The target was an alginate lyase 2 domain-containing protein from leotiomyceta.

Target sequence: MHIVAQLQLLATIGLATALNPNCAPGGNIDLSKFTLQLPSGSAGHPDQISSAQLKGCNGYQGQYFSTDKTDGSVVFKVPTFGTCVTTPNSKHCRSELRESSPSSWSPNSATNRLFGDLKVVKASSSSICVGQIHIDESVSVKPVAELYYHADGSLTFGVEQTRSGGNQKVFNVGKVTPGARFTYEIRYEKNVLSVSLNGKAATTYSTFQLNAPPSYFKAGNYDQGSDATEVHFYGVTITH

Starting minibinder sequence: QYRFADDDAKLSPEQNVVAFEEFLEFLKAEAANGVSAEELGKILQDYAKYLKEHQDFDLADLIELYAKKQQ

The predicted pose of the binder on its target:
């Protein structure tokens, strides 16, 4: 009985942690529920990569989204703003996964969680949004909340207070060693918004008049500055 | 601490009025929580900057549309 239980535990851990540097990112992270937004493309028309193109060991990779040859992590690169392709009027560059299936979910549901395991290799002079919740665009163009990584290793969480007014309150979440690997979990479940760093107790945040809008997750590198940035994810997991 | 998120989409004038109504409710709540007149003024200045830069819309014109809706 003890030997069988030990073998089951080892097999579970082994399957959860294996990264293959020779696979595209879709071979190391389940990307079947995501699309990818890129800083490349034609003027005013940034590239988007479908979930069908992303998934699997032979899935999409390129200049701004690739597997690290050493550790198998997913590399999200953003160029300087002058090189960046954005939608019209956008001031910021991204290489960022967008949850596409489901296209949106209710914050009143029992479970809505985004887990990230990452390091920032090249920090922004401003900050990098490394994870966020966005409102379904049929309701509003605004996010719900954005988790920002700063060059000094501090993490702040900008929480929208209304669906369309764009006004955020910004909260200090914690601090990690600059460039060190860390984890986060963003939750918006039972109409409670929270963040946890490194598996510590989650902190909840007031959403004022957001009123549980239909929402979806994003994760990656959304640079709030104009310089080139680089973020490596070892894992990205959405749980519903 | 306060900020306005960068948006990729523009709102119609009518949608901006709805957004402004929501923003006014937020300001009223912050005032009731003891936020200073100086800080409230700065939040409003940042909103005006956001409207100009991201919505191509002047706060003065938005206020006029809002006032008309109240008639």
């Amino acid at each position: 009985m003890h030997i069988v239980a030990q073998l089951q535990l080892l097999a579970t851990i082994g399957l959860a942690t294996a990264l293959n540097p020779n696979c595209a990112p879709g071979g190391n992270i389940d990307l079947s529920k995501f699309t990818l937004q890129l800083p490349s493309g034609s003027a005013g028309h940034p590239d988007q990569i479908s979930s069908a193109q992303l998934k699997g060991c032979n899935g999409y990779q390129g200049q701004y989204f690739s597997t690290d040859k050493t550790d198998g992590s997913v590399v999200f690169k953003v160029p300087t703003f002058g090189t960046c392709v954005t939608t019209p009027n956008s001031k910021h560059c991204r290489s960022e996964l967008r949850e596409s299936s489901p296209s949106s979910w209710s914050p009143n549901s029992a479970t809505n969680r985004l887990f990230g395991d990452l390091k920032v290799v090249k920090a922004s002079s401003s900050s990098i949004c490394v994870g966020q919740i966005h409102i379904d665009e049929s309701v509003s163009v605004k996010p719900v909340a954005e988790l920002y990584y700063h060059a000094d290793g501090s993490l702040t969480f900008g929480v929208e207070q209304t669906r369309s007014g764009g006004n955020q309150k910004v909260f200090n979440v914690g601090k990690v060693t600059p460039g060190a690997r860390f984890t986060y979990e963003i939750r918006y479940e039972k109409n409670v918004l929270s963040v946890s760093l490194n598996g510590k107790a989650a902190t909840t945040y007031s959403t004022f008049q957001l009123n549980a809008p239909p929402s979806y997750f994003k994760a990656g590198n959304y640079d709030q500055g104009s310089d080139a940035t680089e973020v490596h994810f070892y894992g990205v997991t959405i749980t519903h | 601490q306060y900020r306005f998120a960068d948006d990729d989409a523009k709102l119609s004038p009518e949608q901006n009025v709805v957004a402004f109504e929501e923003f006014l409710e937020f300001l009223k709540a912050e005032a009731a929580n003891g936020v200073s007149a100086e800080e409230l003024g700065k939040i409003l200045q940042d909103y005006a900057k956001y409207l100009k830069e991201h919505q191509d819309f002047d706060l003065a014109d938005l206020i006029e549309l809002y006032a008309k809706k109240q008639q």

Every structure and effect described here comes from a model's prediction of the complex and its interface, and none was measured.

The first mutant combined L11I, in a binder loop, with F23N, in the first helix, and was predicted to bind far worse than the starting design. L11 had rested against the target's V141, and F23 against its N167. The model could not place the mutant reliably, so neither replacement could be singled out. The starting sequence remained the working design.

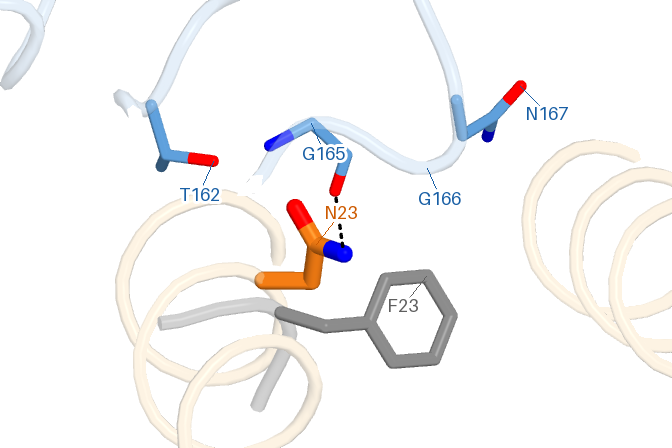
F23N near target residues T162, G165, G166 and N167, with the old side chain in gray, the new one in orange and the target's residues in blue. Each close-up shows one of several predicted models, with close polar atoms joined by dashes; the description keeps to bonds found in a majority of the models.

F26Y, also in the first helix, was expected to give a much weaker binder. The phenylalanine had been nestled among the target's Q161, N167, K169 and F208. Tyrosine adds only a hydroxyl, but a snug site may offer that group neither room nor a hydrogen-bond partner. With no dependable pose for the mutant, this remained a conjecture.

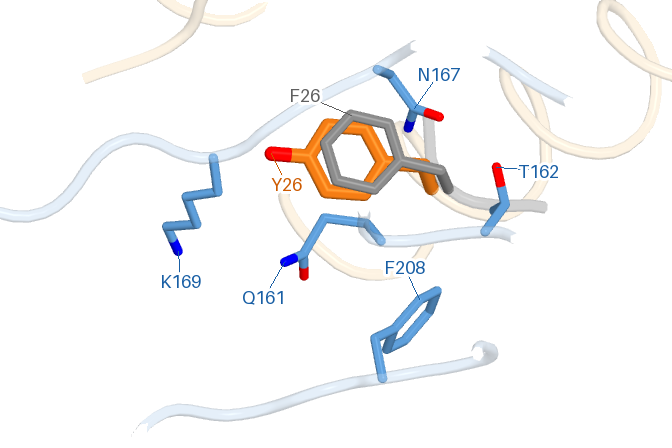
F26Y with target residues Q161, T162, N167, K169 and F208.

With Q1M, at the start of the binder's short strand, the design was predicted to bind more tightly. Methionine kept the backbone hydrogen bond to the target's V170 and also packed against that valine, a plausible benefit of a flexible, nonpolar side chain. Farther along, the binder's D8 traded its salt bridge with target R94 for packing and a backbone hydrogen bond with V141. M1 entered the working design.

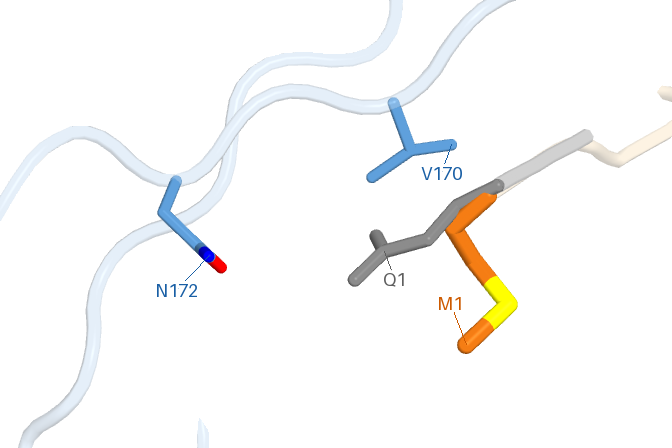
Q1M beside target residues V170 and N172.

L11I, now made alone, left the binder less likely to bind, by the model. Isoleucine touched the target's V141 as leucine had, but the binder's D7 lost its packing on that valine and D8 lost its backbone hydrogen bond to it. Branching closer to the backbone may have disturbed this particular arrangement of the loop. Leucine was retained.

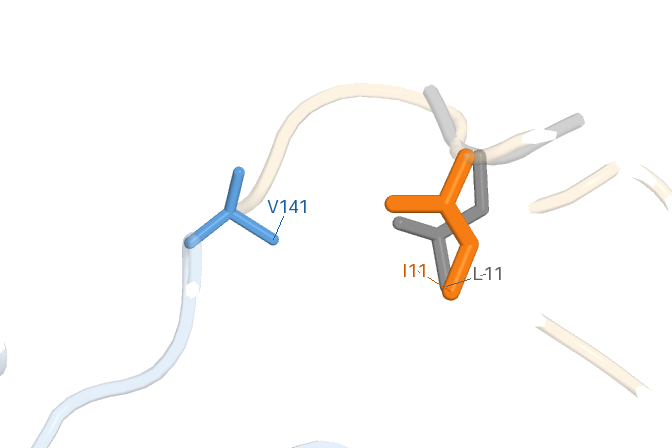
L11I next to the target's V141.

The L11A mutant was predicted to bind far more weakly. Alanine made no lasting contact with the target, and the binder's D8 also left target V141, returning to its salt bridge with R94. A methyl group was probably too short to cover the valine, which suggested that position 11 needed a larger nonpolar side chain.

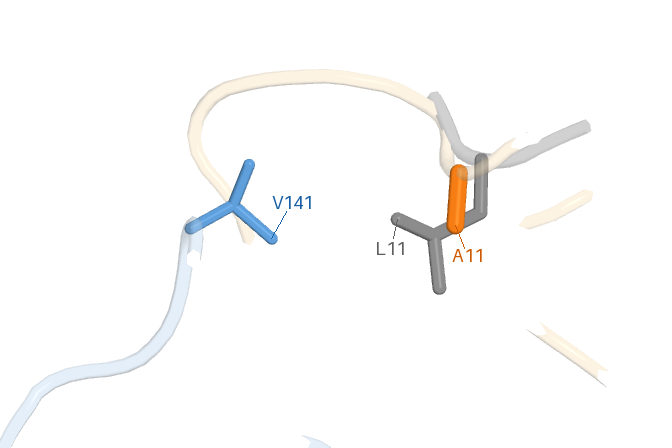
L11A and the target's V141.

F23N together with H54Y, in the second helix, was expected to make a stronger binder. Where F23 had leaned on the target's N167, asparagine lay against G165 and hydrogen-bonded to its backbone, a natural role for a small amide beside an exposed glycine. Y54 preserved the histidine's packing on target K91 and its backbone hydrogen bond to N89. The binder's D8 regained the salt bridge to target R94, although R3 lost a hydrogen bond to target Q224. The credit could not be divided between the two replacements, and both were carried forward.

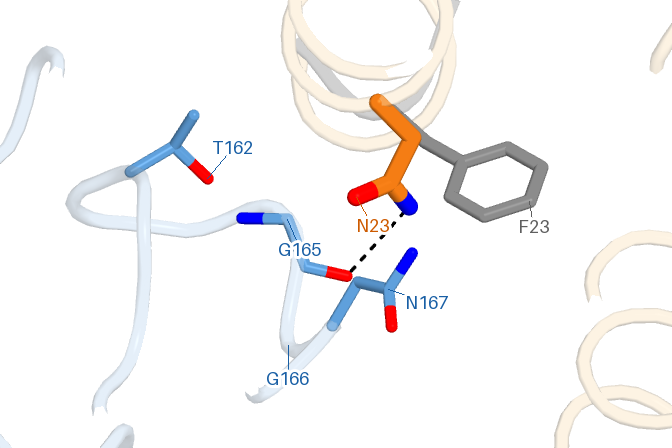
F23N among target residues T162, G165, G166 and N167.

Pairing D8Y in the loop with A19Y in the first helix gave a mutant that was much less likely to bind, by the model, and its position on the target was uncertain. D8 had formed the salt bridge with the target's R94, while A19 had sat against S164. One tyrosine removed a complementary charge and the other put a large ring where a methyl had fitted, so either could have been responsible.

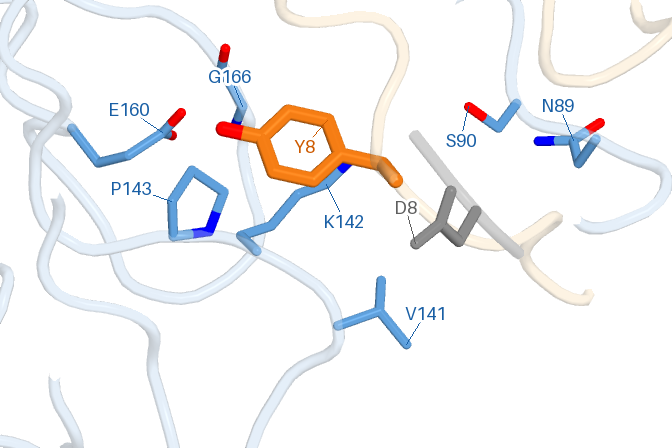
D8Y, with the mutant laid onto the earlier design's pose, near target residues N89, S90, V141 and K142.

The loop replacement D6M was predicted to bind far worse. Aspartate had hydrogen-bonded to the target's S90 and Y222 and to the backbone of K91, while packing on S90, H92 and Y222. Methionine kept only the contact with H92, and the binder's A9 lost its backbone hydrogen bond to target N89. This site apparently called for a compact carboxylate able to accept several hydrogen bonds at once.

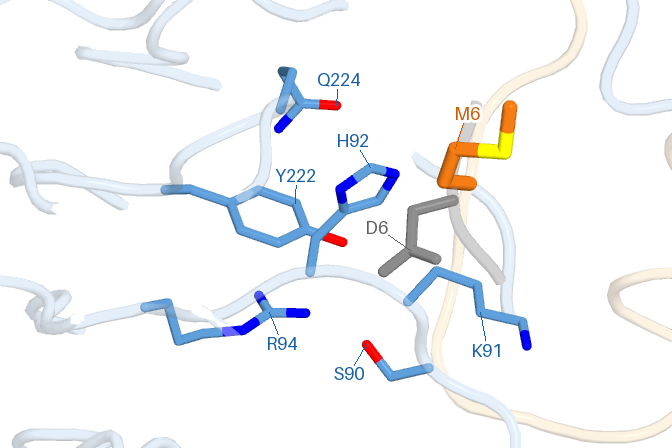
D6M with target residues S90, K91, H92 and Y222.

D8N was expected to yield a much weaker binder. Asparagine has nearly the shape of aspartate but no charge, and the salt bridge to the target's R94 gave way to a backbone hydrogen bond with N89. So large an effect from so small a change suggested that the negative charge mattered in this working design.

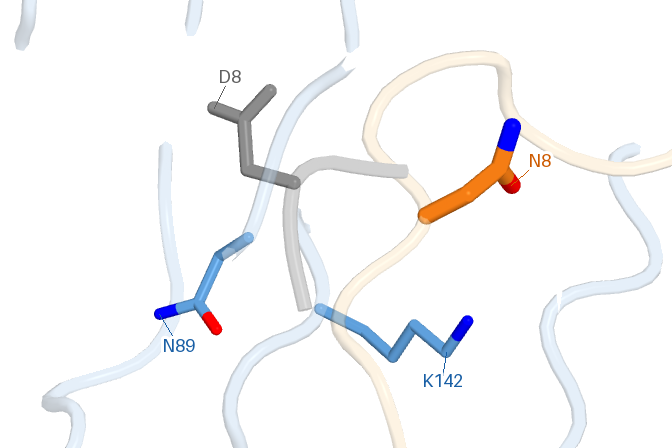
D8N, with the old binder laid onto the new pose, near target residues N89 and K142.

L11I was then made in the design carrying M1, N23 and Y54, and the mutant was predicted to bind better. Here leucine only grazed the target's V141, whereas isoleucine packed against it. Earlier, the same replacement had cost the binder's D8 a backbone bond to that valine, but D8 was now engaged with target R94, which may explain the reversal. I11 joined the working design. That design now held both replacements from the first mutant, showing how much their effect depended on the surrounding sequence.

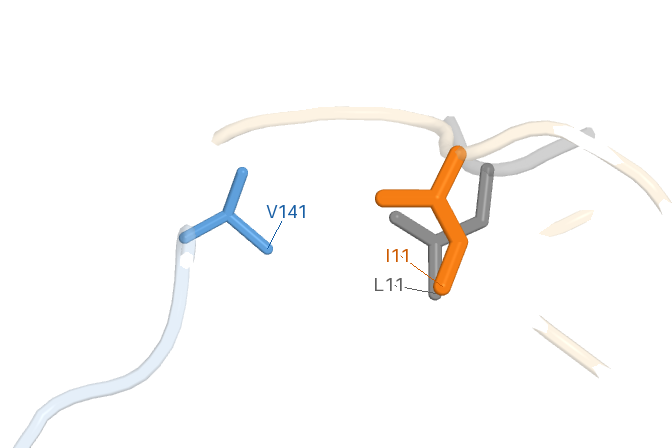
L11I against the target's V141.

E22I, in the first helix, made the design far less likely to bind, by the model. Glutamate had gripped a target loop through hydrogen bonds to the side chains of T162 and S164 and to the backbone of S164 and G165. No reliable pose emerged for the mutant, probably because an isoleucine side chain can form none of those bonds.

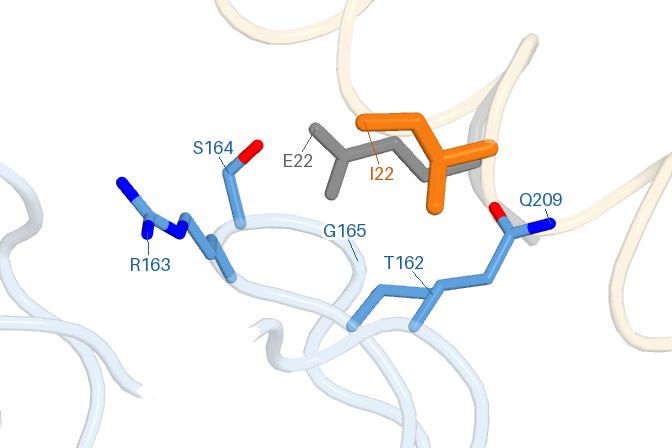
E22I, with the mutant laid onto the earlier design's pose, near target residues T162, S164 and G165.

For F26V, the prediction was much weaker binding. Valine still reached the target's F208 but lost the ring's contacts with Q161, N167 and K169, and the binder's I11 came away from target V141. Since both valine and tyrosine had fared badly, the site seemed to need a side chain with phenylalanine's reach and no polar tip.

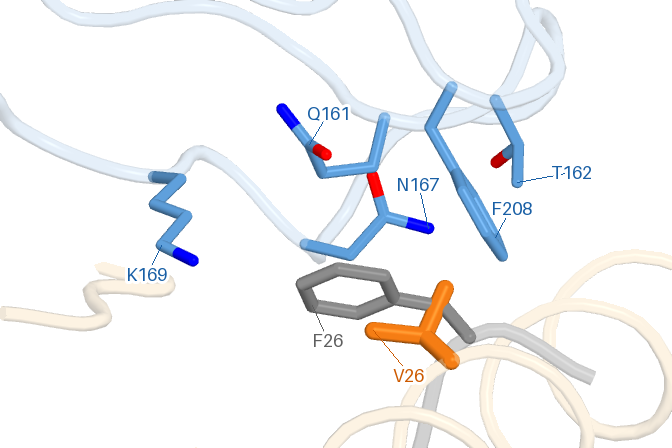
F26V among target residues Q161, N167, K169 and F208.

The E53D mutant, altered in the second helix, was predicted to bind worse. Both acids merely brushed the target's K91, so the contacts did not explain the decline. Aspartate is generally less favorable in a helix than glutamate, which may have contributed.

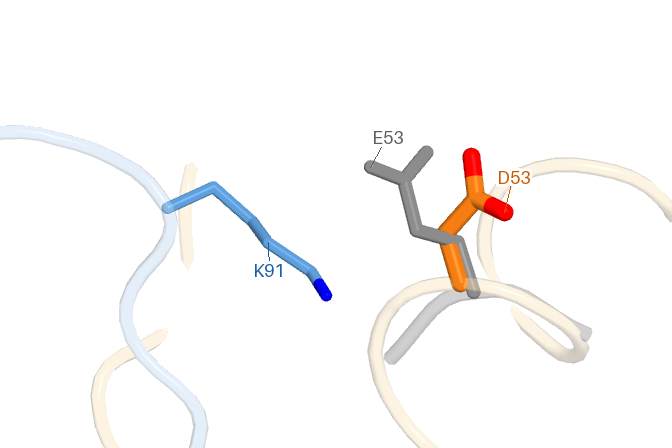
E53D near the target's K91.

A mutant with the adjacent loop replacements D6L and D7Y was expected to be a far weaker binder, and the model found no trustworthy placement for it. D6 had anchored the loop at the target's S90, K91, H92 and Y222. D7 had made a salt bridge with target K142 and used its backbone to hydrogen-bond to N89 and S90. Both carboxylates were removed together, so the cost of each was unclear.

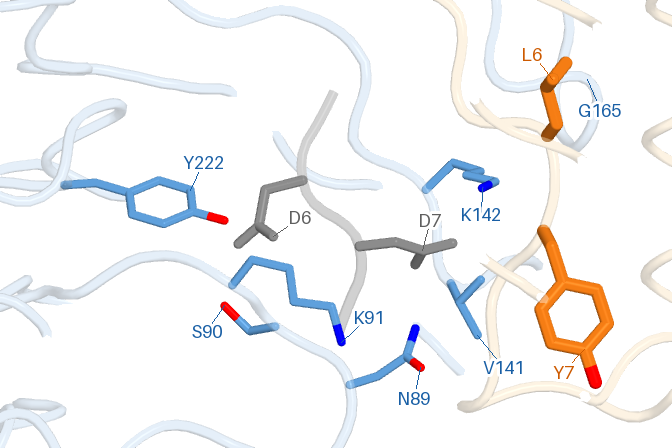
D6L and D7Y, with the mutant laid onto the earlier design's pose, near target residues N89, S90, K91, K142 and Y222.

D6L on its own was also predicted to bind far more weakly. Leucine found no stable contact with the target, and the losses spread along the binder's loop: D7 lost its backbone bond to target S90, D8 its salt bridge to R94, and A9 its backbone bond to N89. As with methionine, a nonpolar side chain could not stand in for D6, which appeared to help position the whole loop. This replacement could have accounted for the preceding result, leaving the effect of D7Y unknown.

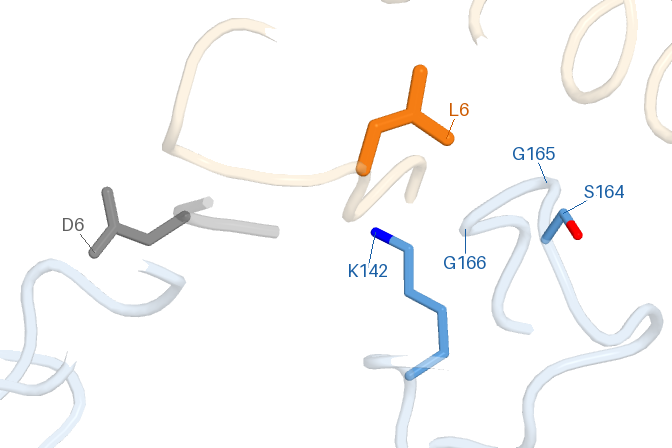
D6L, with the old binder laid onto the new pose, near target residues K142, S164, G165 and G166.

With E22V, binding was much less likely, by the model, and the pose was again uncertain. Like isoleucine, valine is nonpolar, branches near the backbone and cannot reproduce glutamate's hydrogen bonds to the target's T162, S164 and G165. Two sizes of hydrocarbon had given the same result, pointing to the missing polar group as the likely cause.

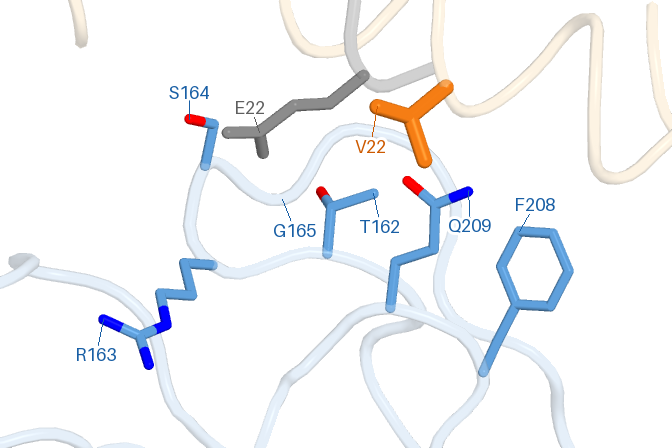
E22V near target residues T162, R163, S164 and G165.

Combining the reversion I11L with Y54V gave a mutant predicted to bind more weakly. Leucine still packed on the target's V141, but valine lost the tyrosine's contact with K91 and only skimmed N89. The binder's D6 exchanged its hydrogen bond to target Y222 for bonds to H92, and E22 lost one to target S164. Leucine had already been the poorer choice alongside Y54, so the decline could not be pinned on valine alone.

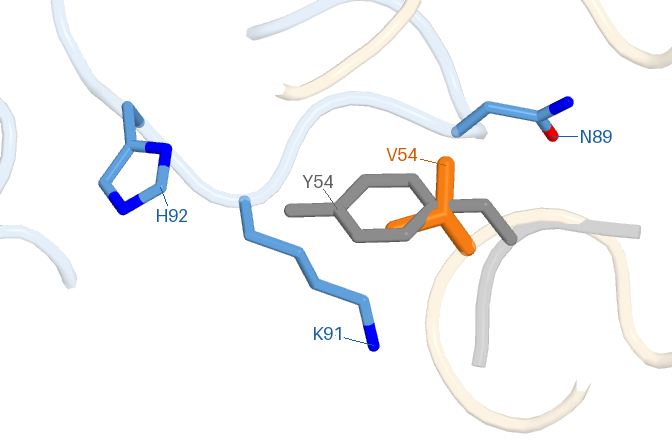
Y54V with target residues N89, K91 and H92.

K10G, in the loop, was predicted to bind much worse. Lysine had made only a glancing contact with the target's N89. Glycine formed a backbone hydrogen bond to that residue, but the binder's A9 lost its own, and this exchange hardly explained so large an effect. Glycine's extra flexibility may have made the loop's bound shape harder to hold.

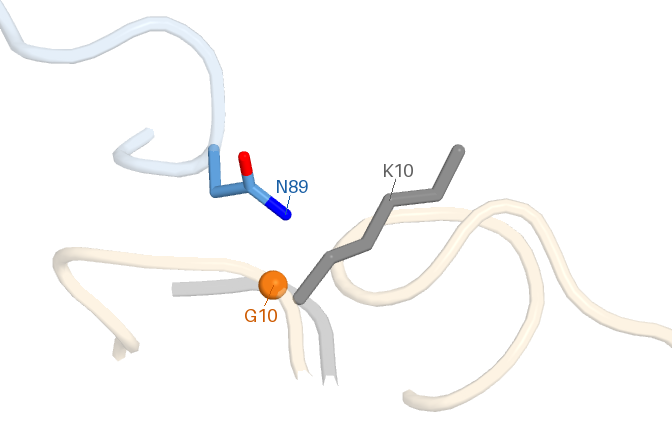
K10G beside the target's N89.

The best design overall carried Q1M, L11I, F23N and H54Y. It had a confidently modelled interface and was expected to be a far stronger binder than the starting design.

Final sequence: MYRFADDDAKISPEQNVVAFEENLEFLKAEAANGVSAEELGKILQDYAKYLKEYQDFDLADLIELYAKKQQ

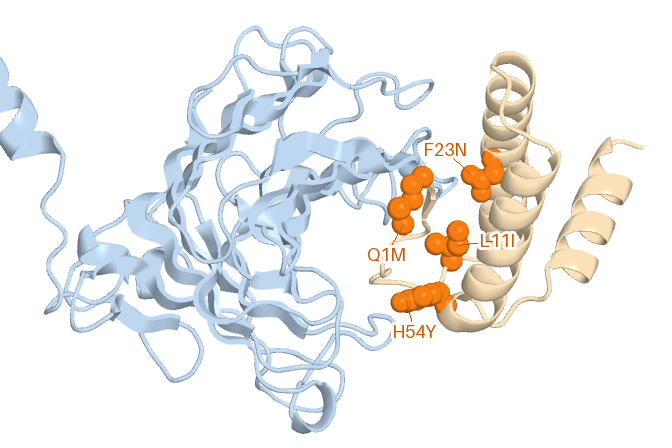
The final complex, with the target in pale blue, the binder in pale orange and the side chains that differ from the start as orange spheres.

Taken together, the predictions favored acidic side chains against this target's polar patches: binder D6 at S90, K91 and Y222, D8 at R94, and E22 at T162, S164 and G165. The binder's D7 also paired with target K142, though it was never replaced alone.

Between those anchors, the model preferred well-fitted nonpolar side chains: methionine at binder position 1 against the target's V170, phenylalanine at 26 among Q161, N167, K169 and F208, and a sizeable aliphatic residue at 11 against V141, with isoleucine ahead in the final setting. The binder's N23, at target G165, and Y54, at K91, were favored as a pair. Its short strand bonded to the backbone of target Q168 and V170 in both the starting and final designs.

The predictions argued against nonpolar replacements at binder positions 6 and 22, removing the charge at 8, shrinking or hydroxylating F26, and putting alanine at 11. They also disfavored glycine at 10 and aspartate at 53, even though the original residues there scarcely met the target.